The target is a putative amidotransferase from Helicobacter.

Target sequence: MNYIGITQRLIQHTAYNEIRECLAQDWGRFFACELKDFLPLPLSYEIDFSHYSPLLSGVILSGGNDLGVFCDDRLSQIRDNYEYTIIKHCIKHNIPLLGVCRGAQILAHFFDSTLKACGGHTQAHLVYSATSTFYVNSFHHYCITHLGADLIELVAAKRCDYSDRSLDSHQYSIEGFRHKSKAFFGIMWHIEREKGLENTEILDSYLEYVKKFKENKQ

Starting minibinder sequence: SEALRRLIREQLEFADRQEARWRAEVRASGEGGEAALLPDSPAYQAFLARVNALRRRRRRRWLREQARLQ

This is the structural model for those sequences.
């Protein structure tokens, strides 16, 4: 059983008045190069996640649309609702879960984290773990400023936010985290894009749990 | 987890101070110029490697201290 479920971006196709599900080709290349033992299984928002779950060794919540909690975009809300269902199911069944960029934001939000609009995170910048400093790509407009009680900070960055400078007592952005007991991880950069693998500690930890989960199902 | 969060923040502030000193030194020297300050330059990568070595030492000390408190 060699599948990792992955959520998709929703796009309104104007010419046909239809909604399309899409996954960046960067993910296909990422699996081919970095996760050779697994295939990505694109998850449709029209299929109950319980039908996918028996096939999966783990789940990735991908980037893309903004969170529906920050906008009136119906497509973003459809993603939010489905991804909440995924998170709840993974809690119940101990399925390993990785959130990437938007996926990290929705995972953090589910666990009562605070997100605020931020500047300076739409270009590459330094991040800091307990052991290393490294450069990451960055394409997000909302930063995690405080983690919920069940999440543990692993990676931080300086927060440079002109619009929020009057509100931030900590001056930090949380860029990587894990759940204290579940195999749930969040990364605010794009591991599937250029310069996304400068440090792989969180990804490696997630994959260890994916492999253990696969073995325990056998 | 509060102790680990504090370590990460202290390591961030340490690295930031080291970078500020290094950037000032590069600019004061005049050689290498602004190109040495770019993130993908060999000089910048060498600087990061040095700082990360210091941070690993600081983390090992921190781990020993956490063990004594148990």
């Amino acid at each position: 059983m060699n599948y990792i479920g992955i959520t998709q971006r929703l796009i309104q196709h104007t010419a046909y008045n239809e909604i399309r599900e899409c996954l960046a080709q960067d993910w296909g290349r990422f699996f081919a190069c970095e996760l050779k033992d697994f295939l990505p299984l694109p998850l449709s928002y029209e299929i109950d996640f319980s039908h996918y779950s028996p096939l999966l060794s783990g789940v990735i919540l991908s980037g893309g649309n903004d969170l529906g909690v920050f906008c009136d975009d119906r497509l973003s809300q459809i993603r939010d609702n489905y991804e909440y269902t995924i998170i709840k199911h993974c809690i119940k069944h101990n399925i390993p879960l990785l959130g990437v960029c938007r996926g990290a934001q929705i995972l953090a939000h589910f666990f009562d984290s605070t997100l605020k609009a931020c500047g300076g995170h739409t270009q590459a910048h330094l991040v800091y773990s307990a052991t290393s400093t490294f450069y990451v790509n960055s394409f997000h407009h909302y930063c995690i400023t405080h983690l919920g009680a069940d999440l543990i900070e692993l990676v931080a960055a300086k927060r440079c936010d002109y619009s929020d400078r009057s509100l931030d007592s900590h001056q930090y952005s949380i860029e990587g985290f894990r759940h204290k007991s579940k195999a749930f991880f969040g990364i605010m950069w794009h591991i599937e894009r250029e310069k996304g693998l400068e440090n792989t500690e969180i990804l490696d930890s997630y994959l260890e749990y994916v492999k253990k989960f696969k073995e325990n199902k056998q | 987890s509060e102790a680990l969060r504090r370590l990460i923040r202290e390591q961030l502030e340490f690295a930031d101070r080291q970078e500020a000193r290094w950037r000032a030194e590069v600019r004061a020297s005049g050689e290498g110029g602004e190109a040495a300050l770019l993130p993908d330059s060999p000089a910048y990568q060498a600087f990061l490697a040095r700082v990360n070595a210091l941070r690993r030492r600081r983390r090992r000390r921190w781990l020993r201290e956490q063990a004594r408190l148990q």

All structures and effects on binding described here are computed, not measured.

Q: How does N52→I, in the binder's second helix, compare with the starting design?

A: It scores about the same, so the starting design remains the baseline. That design cannot be placed reliably on the target, which leaves the contacts of N52 unknown. In the variant, I52 only grazes target T133.

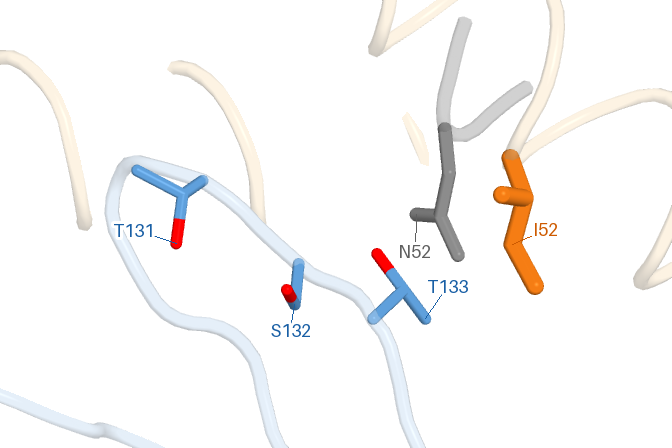
N52→I near target T131, S132 and T133, with the old side chain in gray, the new one in orange and target residues in blue. Dashes in these pictures mark polar contacts in a single prediction; a bond that most other predictions lack is treated as absent in the text.

Q: What does L4→F do in the binder's first helix?

A: It is expected to reduce affinity, and L4 stays. Neither version has a dependable binding geometry, so contacts cannot explain the loss.

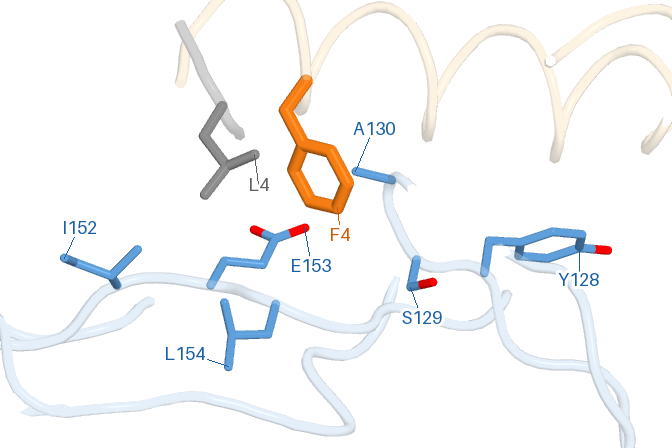
L4→F, with target residues including Y128, A130, I152 and L154.

Q: What happens with R9→K, also in helix 1?

A: The variant scores below the baseline and is dropped. Lysine keeps the positive charge but lacks arginine's broad, hydrogen-bonding guanidinium group. That may matter, though both complexes are too uncertain to show it.

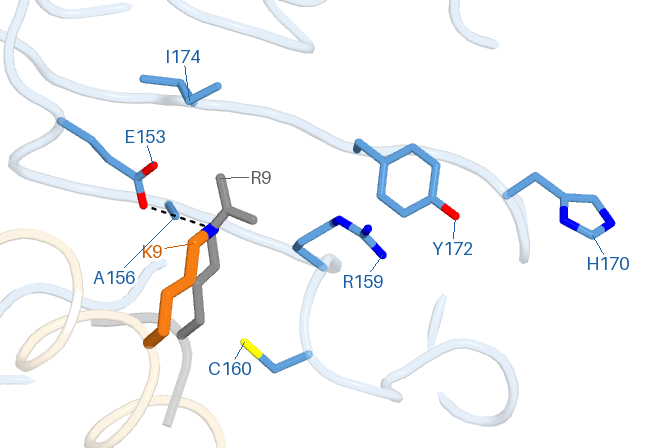
R9→K, with target residues including E153, A156 and Y172.

Q: How does S1→D, at the binder's N-terminus, fare?

A: Predicted affinity is essentially unchanged, and S1 stays. The baseline offers no reliable contacts for comparison, and the new aspartate merely brushes target I152.

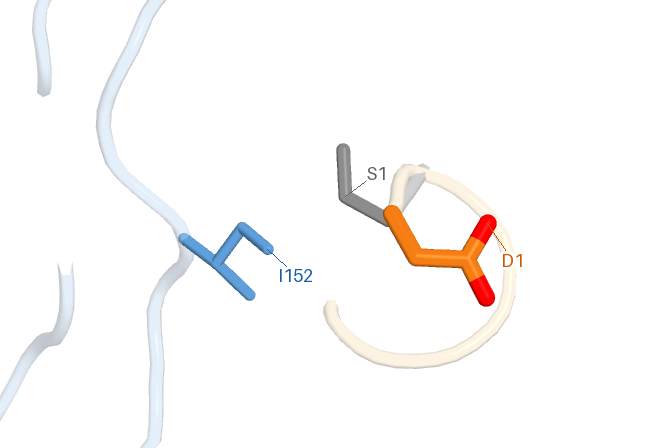
S1→D beside target I152.

Q: What is the effect of L12→A in helix 1?

A: It is expected to enhance affinity, and this variant becomes the baseline. The binder now takes up a defined position, with A12 packed against target Y128 and Y172. A methyl group probably lets the helix settle close to these aromatic rings, where leucine takes up too much room.

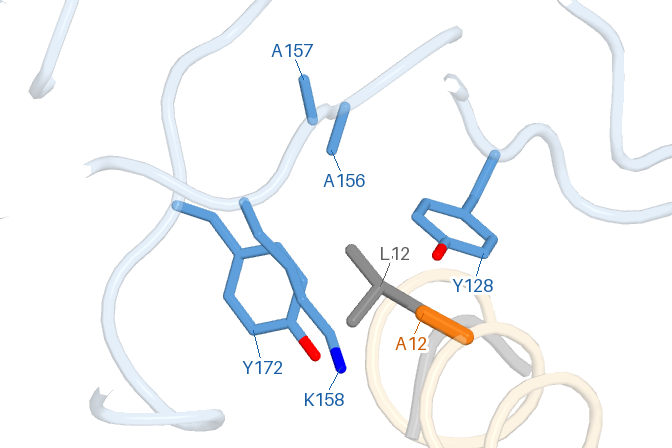
L12→A, with target residues including Y128, K158 and Y172.

Q: With A12 in place, what does L48→K do in helix 2?

A: It scores level with the baseline and is not kept. L48 rests against target T133, whereas K48 forms a salt bridge with target E198. Elsewhere, binder E13 gains a salt bridge to target K158, and binder D40 loses one to target K195. The gains and losses appear to cancel.

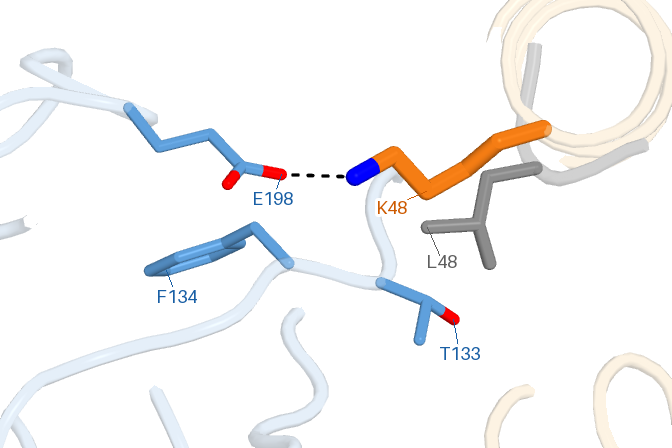
L48→K near target T133, F134 and E198.

Q: How does the design respond to I8→K in helix 1?

A: The variant scores far below the baseline, so I8 stays. The isoleucine packs against target A130, E153 and L154, and with lysine the binder has no reliable placement. Although E153 is acidic, this spot seems to call for a branched hydrophobic side chain, perhaps because a charge is costly to bury there.

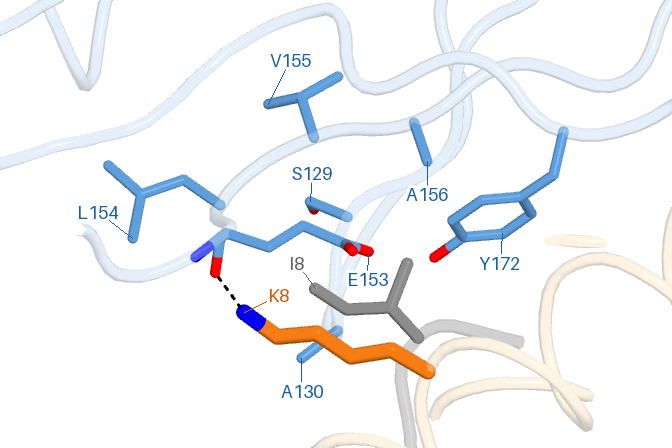
I8→K, with target residues including A130, E153 and L154.

Q: What follows from A12→W in helix 1?

A: It is expected to reduce affinity sharply, and A12 is retained. The close fit of alanine against target Y128 and Y172 gives way to an uncertain complex. Both leucine and tryptophan do worse than alanine, which suggests that space is the limit here, even for a ring that could in principle stack with tyrosine.

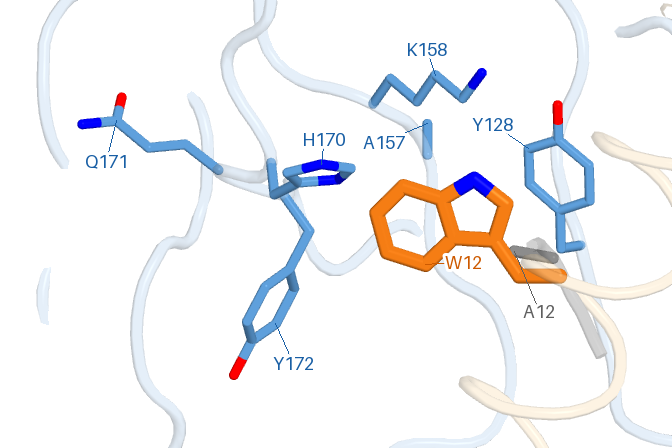
A12→W, with target residues including Y128, K158 and Y172.

Q: Where does N52→E, in helix 2, stand against the baseline?

A: It scores below it and is set aside. In the current baseline, N52 lies against target S132 and hydrogen-bonds to the backbone of target T133. With glutamate, no clear binding mode emerges, possibly because the longer, charged side chain cannot donate a hydrogen bond. The neutral result of N52→I came in a design with no well-defined interface to disrupt.

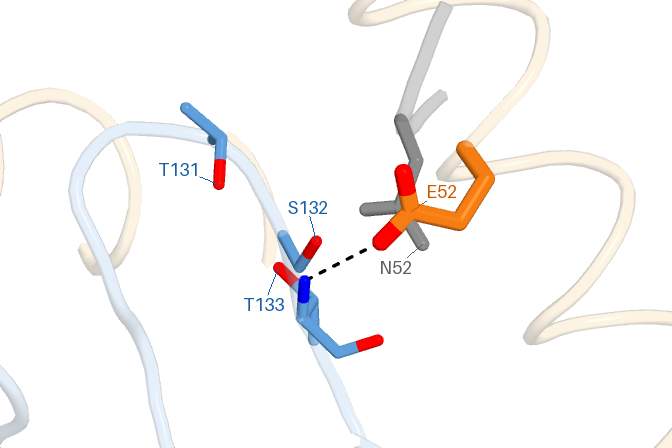
N52→E near target T131, S132 and T133.

Q: What does R5→H do in helix 1?

A: It is expected to reduce affinity, so R5 stays. The arginine makes only glancing contact with target E153, yet the histidine variant cannot be positioned with confidence. Weaker electrostatic attraction or a less stable helix could contribute, but so slight a contact does not explain the result.

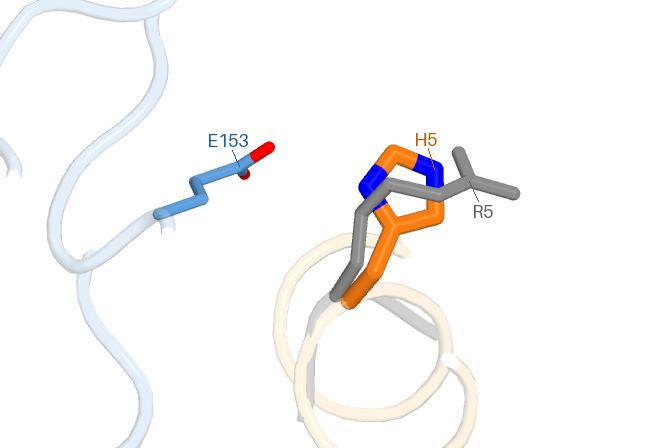
R5→H beside target E153.

Q: How does R9→I, one helical turn further along, compare?

A: The variant scores below the baseline and is discarded. R9 forms a salt bridge with target E153 and leans on target Y172, while isoleucine leaves the binder's placement unresolved. Since lysine also did worse in the starting design, the position seems to favor arginine's reach and shape as well as its charge.

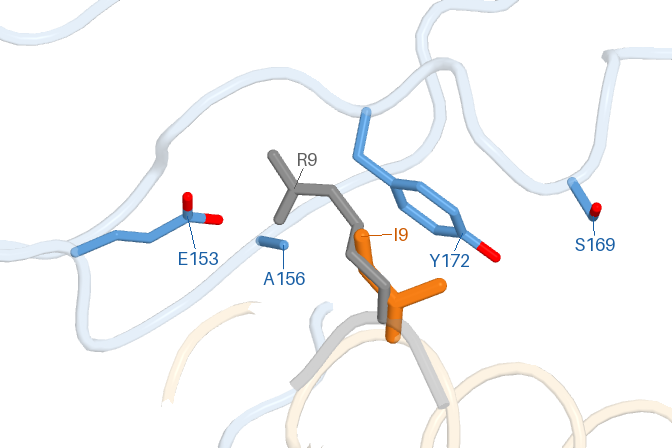
R9→I near target E153, A156, S169 and Y172.

Q: What is the result of D16→I in helix 1?

A: It scores above the baseline and is carried forward alongside A12. D16 hydrogen-bonds to target Y128 and forms a salt bridge with target K158, and I16 packs against those same residues instead. A tyrosine ring and a lysine's hydrocarbon stem both offer nonpolar surface, and covering it may be worth more than the polar bonds given up.

Contacts also shift in helix 2. Binder N52 gains packing against target T133, while binder L48, R55 and R59 lose theirs against target T133, T131 and A130, respectively.

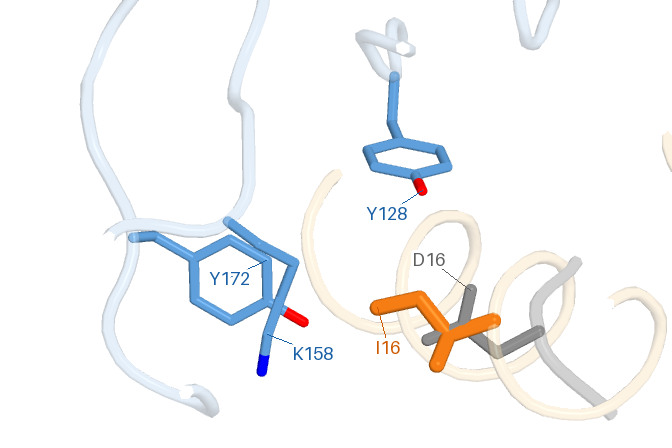
D16→I near target Y128, K158 and Y172.

Q: What about A15→L, at the neighboring binder position?

A: It is expected to reduce affinity, and A15 stays. Alanine touches target Y128, and leucine reaches target T133 as well. Binder R55 gains packing against target T131 and hydrogen bonds to the backbone of target A130 and T131, while binder N52 loses its packing against target S132. These mostly added contacts do not account for the decline, although the larger side chain may seat the helices less favorably.

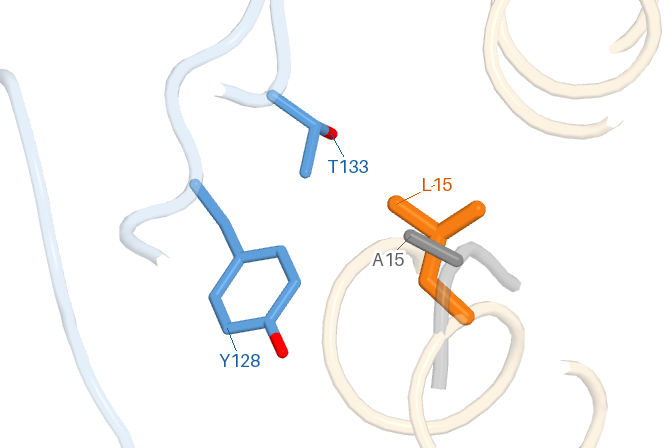
A15→L beside target Y128 and T133.

Q: How does R55→Q in helix 2 fare?

A: It scores far above the baseline and replaces it. R55 hardly reaches target A130, whereas Q55 nestles against target T131 and S132 and hydrogen-bonds to both the backbone and the side chain of target T133. A shorter, neutral amide that can donate and accept hydrogen bonds plausibly suits this hydroxyl-rich stretch.

Other changes may contribute. Binder E13 gains a salt bridge to target K158, and binder A15 and R59 gain packing against target T133 and A130, respectively, although binder N52 no longer packs against T133.

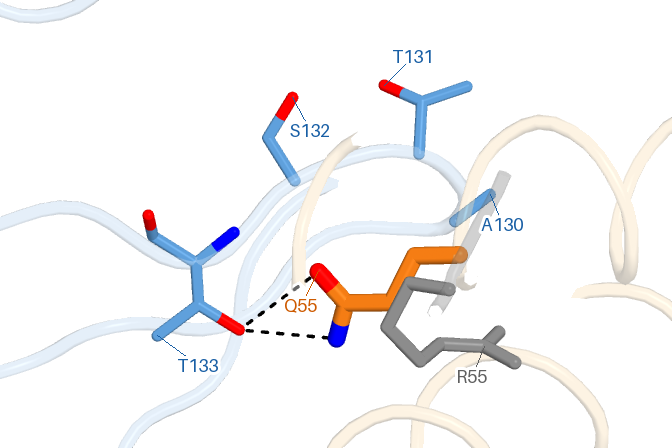
R55→Q near target A130, T131, S132 and T133.

Q: What does P39→T do in the loop between the binder's helices?

A: It makes no appreciable difference to predicted affinity, and P39 stays. Proline and threonine both sit against target Y135. The salt bridge from binder D40 to target K195 disappears, as it did with L48→K, again without an evident cost.

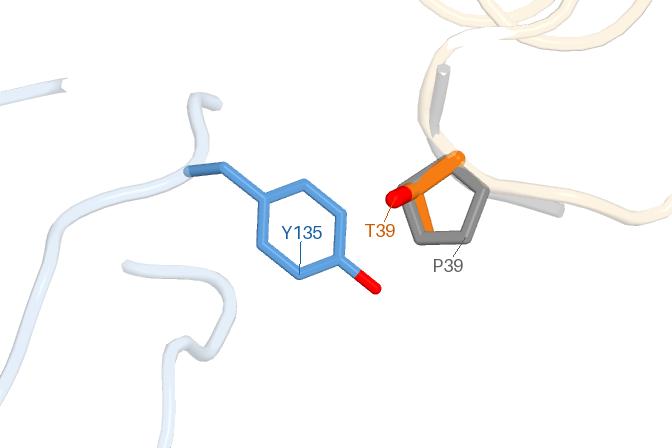
P39→T beside target Y135.

The best design overall carries L12→A/D16→I/R55→Q. It scores far above the starting design and has a confidently predicted interface.

Final sequence: SEALRRLIREQAEFAIRQEARWRAEVRASGEGGEAALLPDSPAYQAFLARVNALQRRRRRRWLREQARLQ

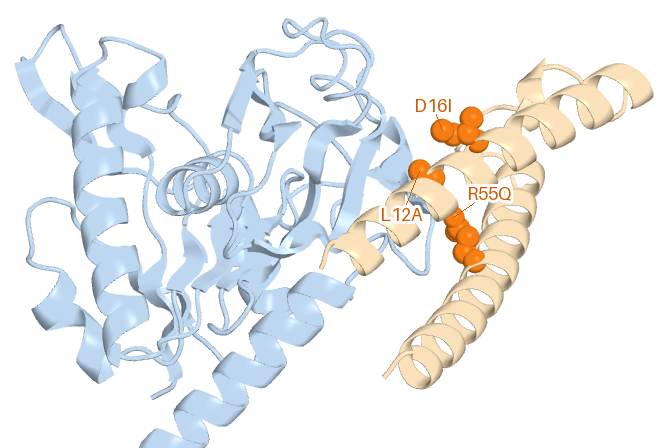
The whole final complex, with the target in pale blue, the binder in pale orange and the side chains that differ from the start as orange spheres.

Against this target, the predictions favor a first helix that fits closely against target Y128 and Y172. Binder positions 12 and 15 do best with small alanine side chains. On either side, isoleucine supplies hydrophobic packing, at position 8 against target A130, E153 and L154, and at position 16 against target Y128 and K158. Arginine is preferred at binder position 9, where it pairs with target E153, and less explicably at position 5. Binder E13 adds a salt bridge to target K158, though no variant tests it directly.

On the second helix, the predictions favor neutral amides, N52 and especially Q55, that hydrogen-bond to target T133 and pack along the adjoining loop. Binder positions 1, 39 and 48 tolerate the mutations tried, and the salt bridge made by binder D40 appears dispensable. The changes to avoid in the binder are, above all, bulk at position 12 and lysine at 8, followed by larger side chains at 4 or 15, glutamate at 52, and the loss of arginine at 5 or 9.